Designing a Minibinder Against Immunity Protein Imm1

The target is Imm1, a bacterial immunity protein, and the surface to be covered is chemically mixed. Broad aromatic and greasy side chains lie on its strands, acidic residues sit among and beside them, and a polar, glycine-containing loop runs along one edge. A binder must cover the greasy parts, answer the negative charges, and avoid burying polar groups without partners.

Target, Imm1: MPHVIQMTLDDRLLDISAPGPWARALDLMQSTSRFELWVSVPDGPSMCMLRNGESAWLMYLREPGDSGFRSVGDTHRPGVEVFTLGNGQVDEYPRAWCIDLAQCLQALVDFRDRNGARPESITWCES

Starting binder, 64 residues: MRSKRELQREFLEYLEENGLLEEAARSDMEEVAEIFEEFLGREASEDEVEALRRFRRWLSHEYR

Backbone model:
Amino acid sequence: MPHVIQMTLDDRLLDISAPGPWARALDLMQSTSRFELWVSVPDGPSMCMLRNGESAWLMYLREPGDSGFRSVGDTHRPGVEVFTLGNGQVDEYPRAWCIDLAQCLQALVDFRDRNGARPESITWCES
Amino acid sequence: MRSKRELQREFLEYLEENGLLEEAARSDMEEVAEIFEEFLGREASEDEVEALRRFRRWLSHEYR
């Protein structure tokens, strides 16, 4: 039986239990310029997307507390991007981790469609 | 040699055993790094800090 996957945008739990609500959740994430988004299989894998405008990166965890994987973007990009986290804190992450928003969207779709498997369209690094 | 995965699991256990889970979940990166270095008994490497950043995101999400 498929797992019930949960999705949160910052501290807001989104309904993704049916095609209509799922489409609306994806529309909301695409129209929101700054956020911390999580998709999770309860007690299983999870994936986080941090977004600030056109900059975004992904983190994938195999299980709760995992050290996990981060996305690989253009490894020659110097510097950091600033992100506002779901709890309002501000943090910096390397630009080299950031990838296209289209890649992030596809990764979210793949995570849900494959019941929490790590999206294959993303280049990952387990650092 | 401990893998990063083993180290993060041990750090989580340390936080639980010392009653620091909720404090760490609400902490910024500098504060979490201080707790982590106290757990380690040494300075964290760049790779360990990178993994800690991802761990902090998960911890903050789980205990928000």

Every structure and every binding effect described here is computed, not measured.

The starting binder uses helices 1 and 4 for most of its contacts. On helix 4, Trp58 covers the target's Trp38, Leu61, Pro64 and Gly65, while Arg53 and Arg56 pair with the target's Asp91. On helix 1, Arg5 pairs with the target's Glu63 and Asp66. Each trial below is compared with the baseline, the best design so far.

Trial 1. The substitutions are Phe55Arg/Arg57Tyr, both on helix 4, and predicted binding is reduced. In the baseline, Phe55 only grazes the target's Gly65, whereas Arg57 forms a salt bridge with Glu36 and lies against Leu85. The model places neither new side chain reliably, so the contacts leave the cause open. The starting design remains the baseline.

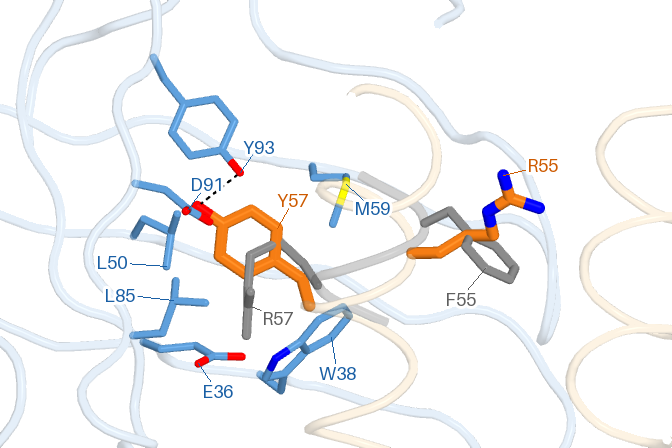
Arg57Tyr and Phe55Arg near the target's Glu36, Leu85 and Tyr93, with the old side chain in gray, the new one in orange and target residues in blue. Here and below, any dashes link polar atoms that lie close in one sampled model; the text counts only contacts that most of the models share.

Trial 2. Arg57Glu/Trp58Gln is computed to be unfavorable, and the baseline stands. Arg57 pairs with the target's Glu36, and Trp58 covers Trp38, Leu61, Pro64 and Gly65. The replacements have no dependable placement. A likely reason is that Glu57 brings negative charge towards Glu36 while Gln58 offers a polar group to a largely greasy surface; the pair cannot be separated.

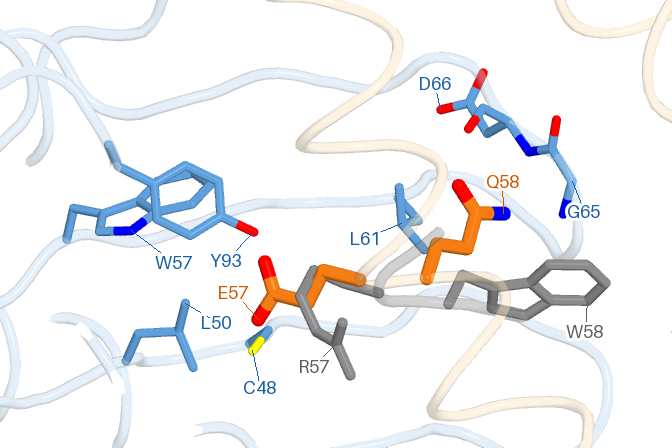
Arg57Glu and Trp58Gln near the target's Leu50, Leu61, Gly65 and Tyr93.

Trial 3. With Lys4Pro on helix 1 and Glu50Asp on helix 4, the modelled interface improves. Pro4 still rests against the target's Ser127, as Lys4 did. Glu50 had a salt bridge with Arg70 and contact with Trp97; the shorter Asp50 keeps only a light touch on Trp97. The visible contacts therefore do not explain the gain. Both substitutions are carried forward into the new baseline.

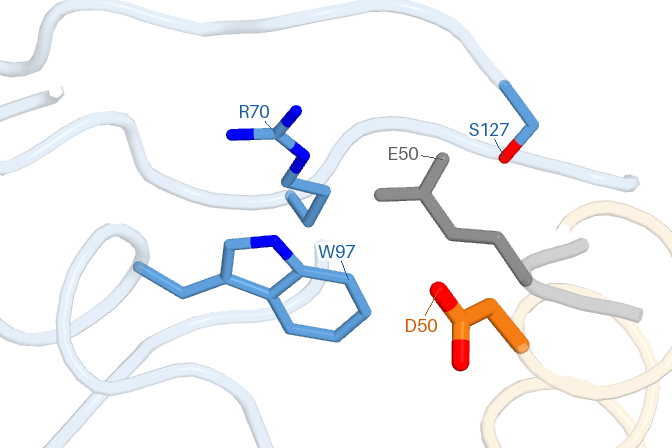
Glu50Asp near the target's Arg70, Trp97 and Ser127.

Trial 4. Arg53Phe/His61Arg, on helix 4, is predicted to be strongly harmful, so neither change is kept. In this baseline Arg53 lies against the target's Tyr93, close to Asp91, and His61 lies against Trp38. Neither new side chain is placed with confidence. Phe53 can still offer an aromatic face but no positive charge for Asp91, which may be part of the problem.

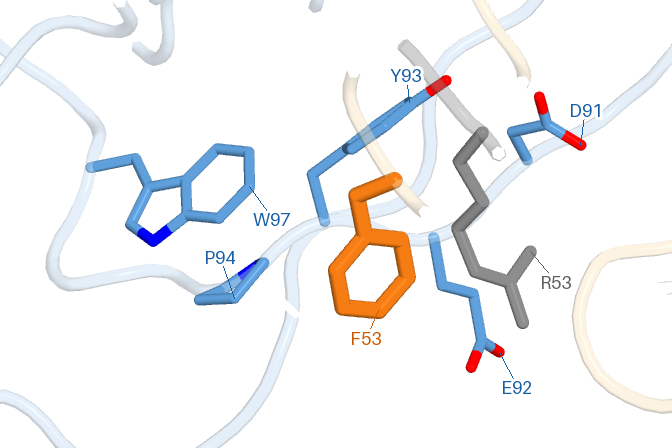
Arg53Phe near the target's Asp91, Tyr93 and Trp97.

Trial 5. Here the same two positions receive Arg53Leu/His61Glu, and predicted binding is again greatly reduced. The baseline is unchanged, with Arg53 against the target's Tyr93 and His61 against Trp38. No trustworthy position emerges for either replacement. Leu53, like Phe53, lacks a positive charge to set against Asp91, a plausible though unseparated contribution to the loss.

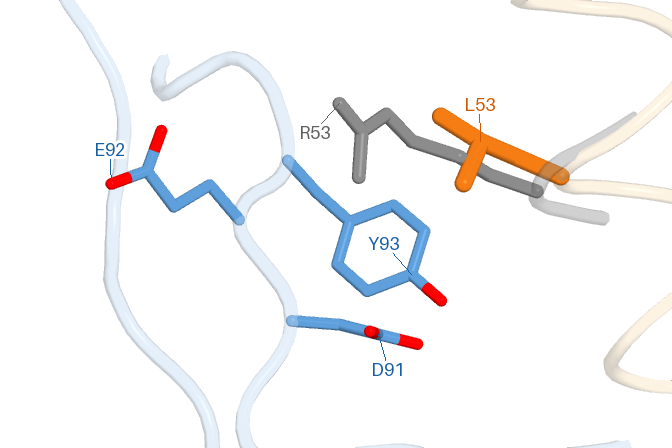
Arg53Leu, laid onto the earlier design's pose, near the target's Asp91, Glu92 and Tyr93.

Trial 6. Asp28Gly, in a loop, is combined with Arg54Asp on helix 4; the modelled interface deteriorates severely, and the baseline stays. Asp28 has only slight contact with the target's Gln89. Arg54 does far more, spreading over Trp57, Met59, Arg70 and Trp97 and hydrogen-bonding to Ser127, despite the like charge of Arg70. The new pair is not reliably placed, but Asp54 is probably too short to cover that area.

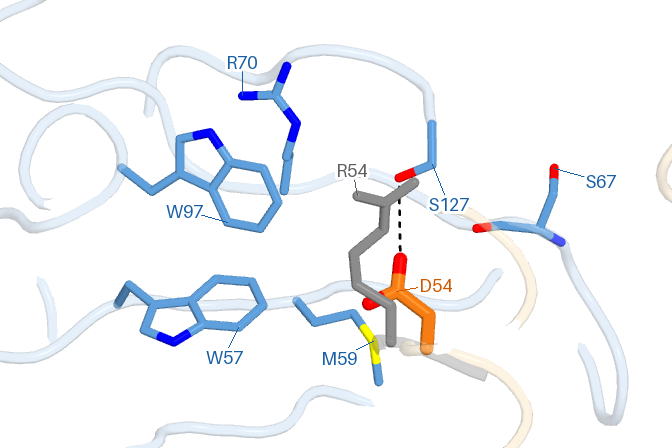
Arg54Asp near the target's Trp57, Met59, Arg70, Trp97 and Ser127.

Trial 7. Trp58Phe/His61Arg is computed to be unfavorable, and the earlier residues are retained. Trp58 lies over the target's Leu61, Pro64 and Gly65; Phe58 keeps the last two but loses Leu61. Arg61 maintains His61's contact with Trp38 and adds a hydrogen bond to Ser40. That extra bond does not rescue the pair, perhaps because the smaller Phe ring covers less of the greasy surface.

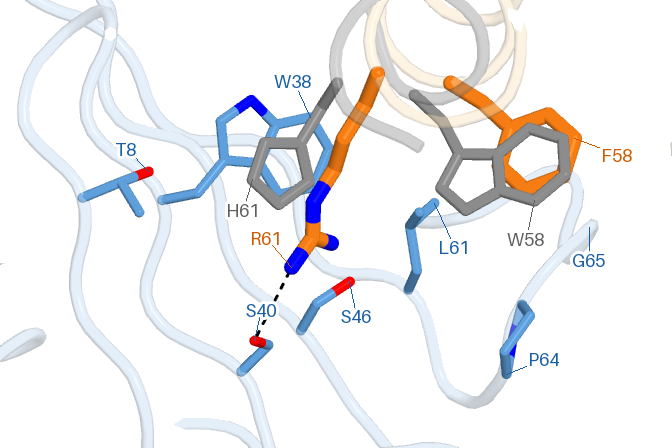
Trp58Phe and His61Arg near the target's Trp38, Ser40, Leu61, Pro64 and Gly65.

Trial 8. Gln8Asn on helix 1, tested with Asp28Arg in the loop, leaves predicted binding essentially unchanged, so the baseline is kept. Gln8 hydrogen-bonds to the backbone of the target's Gly65 and Asp66; the shorter Asn8 loses those bonds but stays against Ser67. Position 28 still only grazes Gln89. Elsewhere, the Arg54 side chain gains a bond to the backbone of Ser67, while the backbone of Ser27 loses one to Gln89. These gains and losses may roughly cancel.

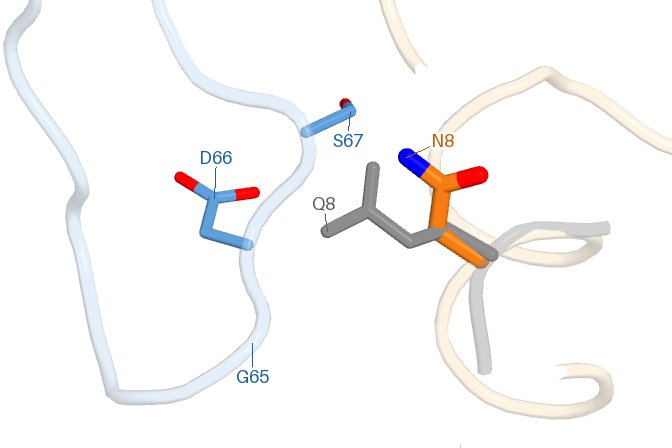
Gln8Asn near the target's Gly65, Asp66 and Ser67.

Trial 9. Arg57Val/Trp58Tyr, neighbors on helix 4, is predicted to be very helpful, and both enter the new baseline. Val57 gives up Arg57's salt bridge with the target's Glu36 but nestles against Met59, Leu85 and Tyr93. Tyr58 covers Trp38, Leu61, Pro64 and Gly65, and its side chain also hydrogen-bonds to the backbone of Gly65. The likely advantage is a better match of greasy and polar groups, though the two contributions are not separated.

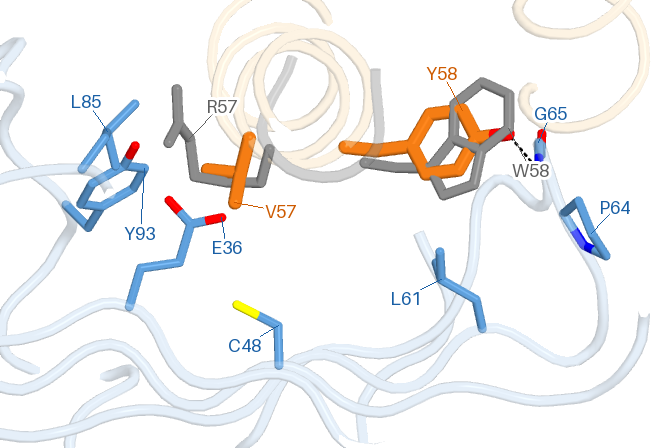
Arg57Val and Trp58Tyr near the target's Glu36, Leu61, Pro64, Gly65, Leu85 and Tyr93.

Trial 10. Pro4Asp/Tyr58Met produces a large predicted loss, and the baseline holds. Asp4 sits more firmly against the target's Ser127 than Pro4 does. Met58, however, keeps contact with only Leu61 and Gly65, losing Trp38, Pro64 and the hydrogen bond to the backbone of Gly65. Met is greasy but has neither an aromatic ring nor a hydroxyl, which probably accounts for some of the damage.

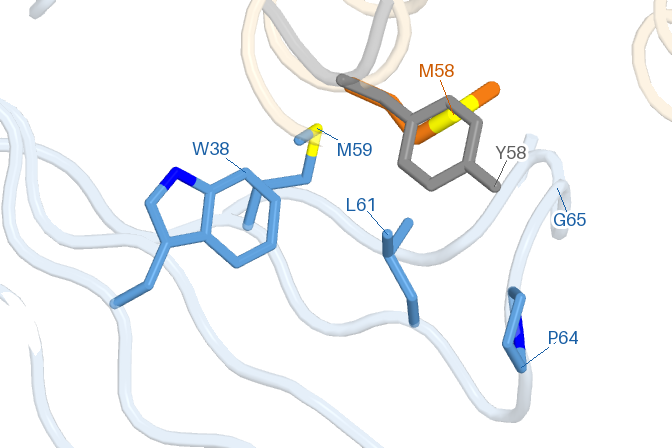
Tyr58Met near the target's Trp38, Leu61, Pro64 and Gly65.

Trial 11. For Pro4Leu/Arg64Ala, predicted binding is about the same, and the baseline is not replaced. Leu4 makes fuller contact with the target's Ser127 than Pro4, which only skims it. Arg64, in a loop, has a salt bridge with Asp11 that Ala64 cannot form, and Ala64 keeps no steady contact. Either the two effects offset each other or both are small; the paired test cannot say which.

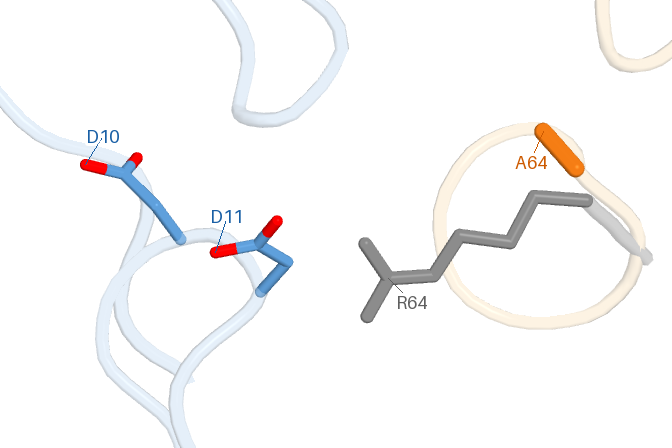
Arg64Ala near the target's Asp10 and Asp11.

Trial 12. Arg53Glu/Arg64Thr is predicted to be severely harmful, leaving the baseline in place. Glu53 still lies against the target's Tyr93, but the salt bridge between Arg53 and Asp91 is gone. Thr64 also loses the pairing with Asp11 and merely brushes Asn87. Placing a negative side chain near Asp91 is the likelier culprit, since losing the Arg64 salt bridge was tolerated in the previous trial, but this remains an inference.

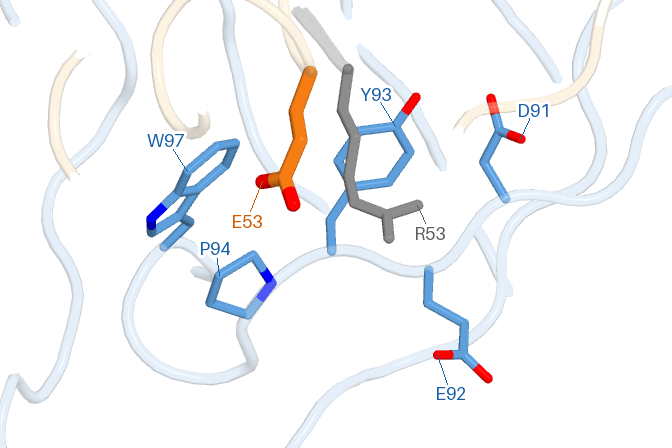
Arg53Glu near the target's Asp91, Glu92, Tyr93 and Trp97.

Trial 13. Asp28Leu in the loop and Met29Lys at helix 3 together make the modelled interface deteriorate, so neither is adopted. Leu28 touches the target's Gln89 as lightly as Asp28 did. Lys29 appears to gain: its side chain forms a salt bridge with Asp91, which Met29 only grazed, and its backbone hydrogen-bonds to Gln89. The listed contacts thus point the other way and do not explain the result.

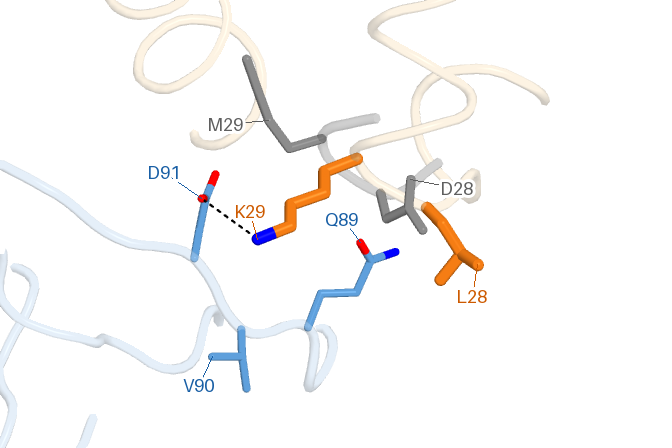
Met29Lys and Asp28Leu near the target's Gln89, Val90 and Asp91.

Trial 14. Pro4Ala on helix 1 with Ala25Glu on helix 2 is computed to be highly unfavorable; the baseline survives. Ala4 and Glu25 make only light contacts, with the target's Ser67 and Ser127 and with Gln89 respectively. The larger changes are elsewhere: Arg53 swaps its salt bridge with Asp91 for a hydrogen bond to the backbone of Glu92, and Tyr58 loses Pro64. Losing the charge pairing may contribute to the drop.

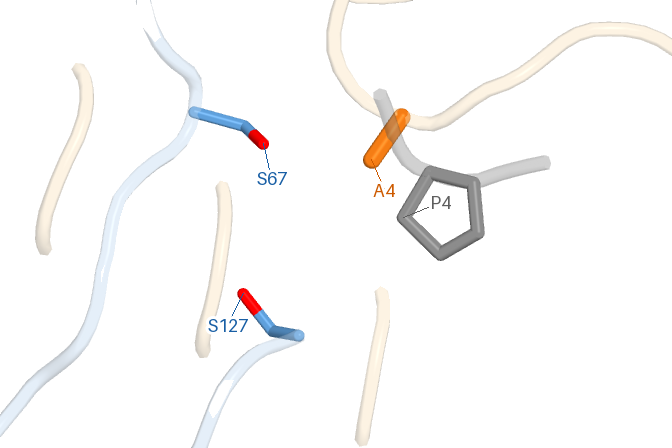
Pro4Ala near the target's Ser67 and Ser127.

Trial 15. Arg26Glu on helix 2, joined to Arg53Phe on helix 4, greatly reduces predicted binding, and the baseline remains. The backbone of residue 26 keeps its hydrogen bond to the target's Gln89 whichever side chain is present. Phe53 loses the salt bridge with Asp91 and its side chain's contact with Tyr93, leaving a backbone hydrogen bond to Tyr93; Val57 also loses Tyr93. The missing positive charge at position 53 is a reasonable suspect.

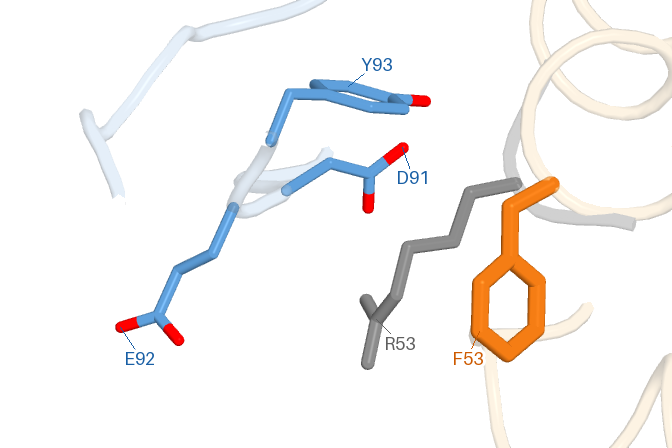
Arg53Phe near the target's Asp91, Glu92 and Tyr93.

Trial 16. Gln8Phe on helix 1 and Met29Phe at helix 3 are predicted to be helpful together, and both join the baseline. Phe8 gives up Gln8's hydrogen bonds to the backbone of the target's Gly65 and Asp66 but stays against Ser67. Phe29 touches Asp91 only lightly, like Met29. Meanwhile, the backbone of Arg5 bonds to Ser67, and the Arg54 side chain bonds to the backbone of Ser67 and Gly68 while no longer crowding Arg70. These indirect gains may explain the improvement better than the new rings themselves.

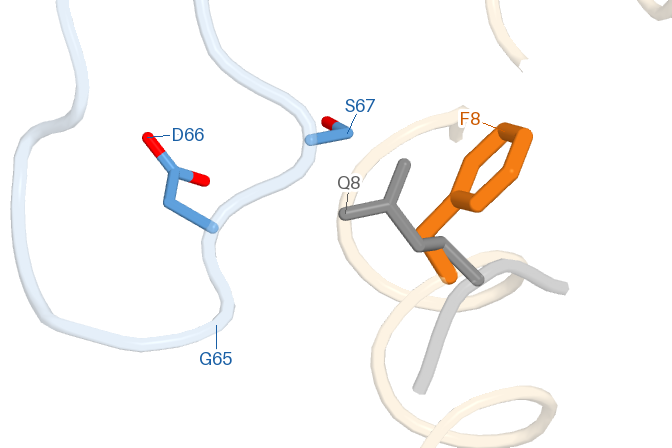
Gln8Phe near the target's Gly65, Asp66 and Ser67.

The overall best design carries Lys4Pro, Gln8Phe, Met29Phe, Glu50Asp, Arg57Val and Trp58Tyr, and its predicted binding is far better than that of the starting design.

Final binder: MRSPRELFREFLEYLEENGLLEEAARSDFEEVAEIFEEFLGREASEDEVDALRRFRVYLSHEYR

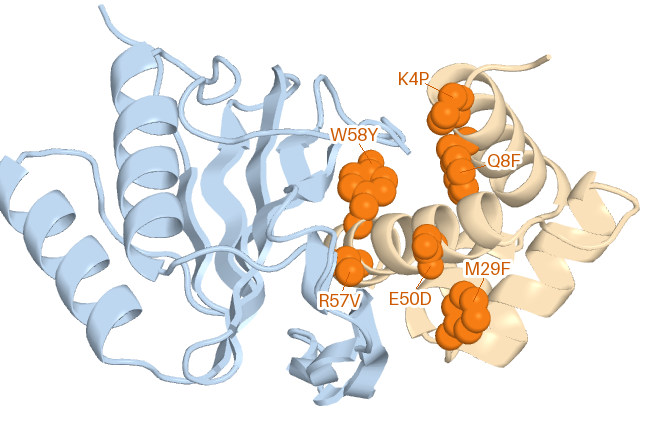
The whole final complex, with the target in pale blue, the binder in pale orange and the side chains that differ from the start as orange spheres.

What this target wants from a binder

The predictions favor a helix 4 that mixes charge with greasy and aromatic surface. Position 53 favors Arg, facing the target's Asp91 and Tyr93: Phe, Leu and Glu all accompany large losses, though always beside another change. Position 54 also favors Arg, long enough to span Trp57, Met59 and Trp97 and reach loop backbone; only Asp was tried there, in a pair.

Position 57 favors compact, greasy Val against Met59 and Tyr93, while Tyr and Glu fare worse in their pairs. Position 58 favors an aromatic side chain that can also hydrogen-bond; Tyr does best, and Gln, Phe and Met do worse in combination. Arg5, Arg56 and His61 also contribute contacts, but the first two were never varied and His61 was changed only alongside other residues.

The edges look more forgiving. Position 8 accepts Asn without clear change and Phe with a gain, each in a pair, and the salt bridge from Arg64 to Asp11 seems dispensable in one pairing. Above all, the predictions advise against placing negative charge opposite Asp91 or Glu36, and against counting contacts alone: Lys29 adds a salt bridge in a losing pair, while Val57 gives one up in a winning pair.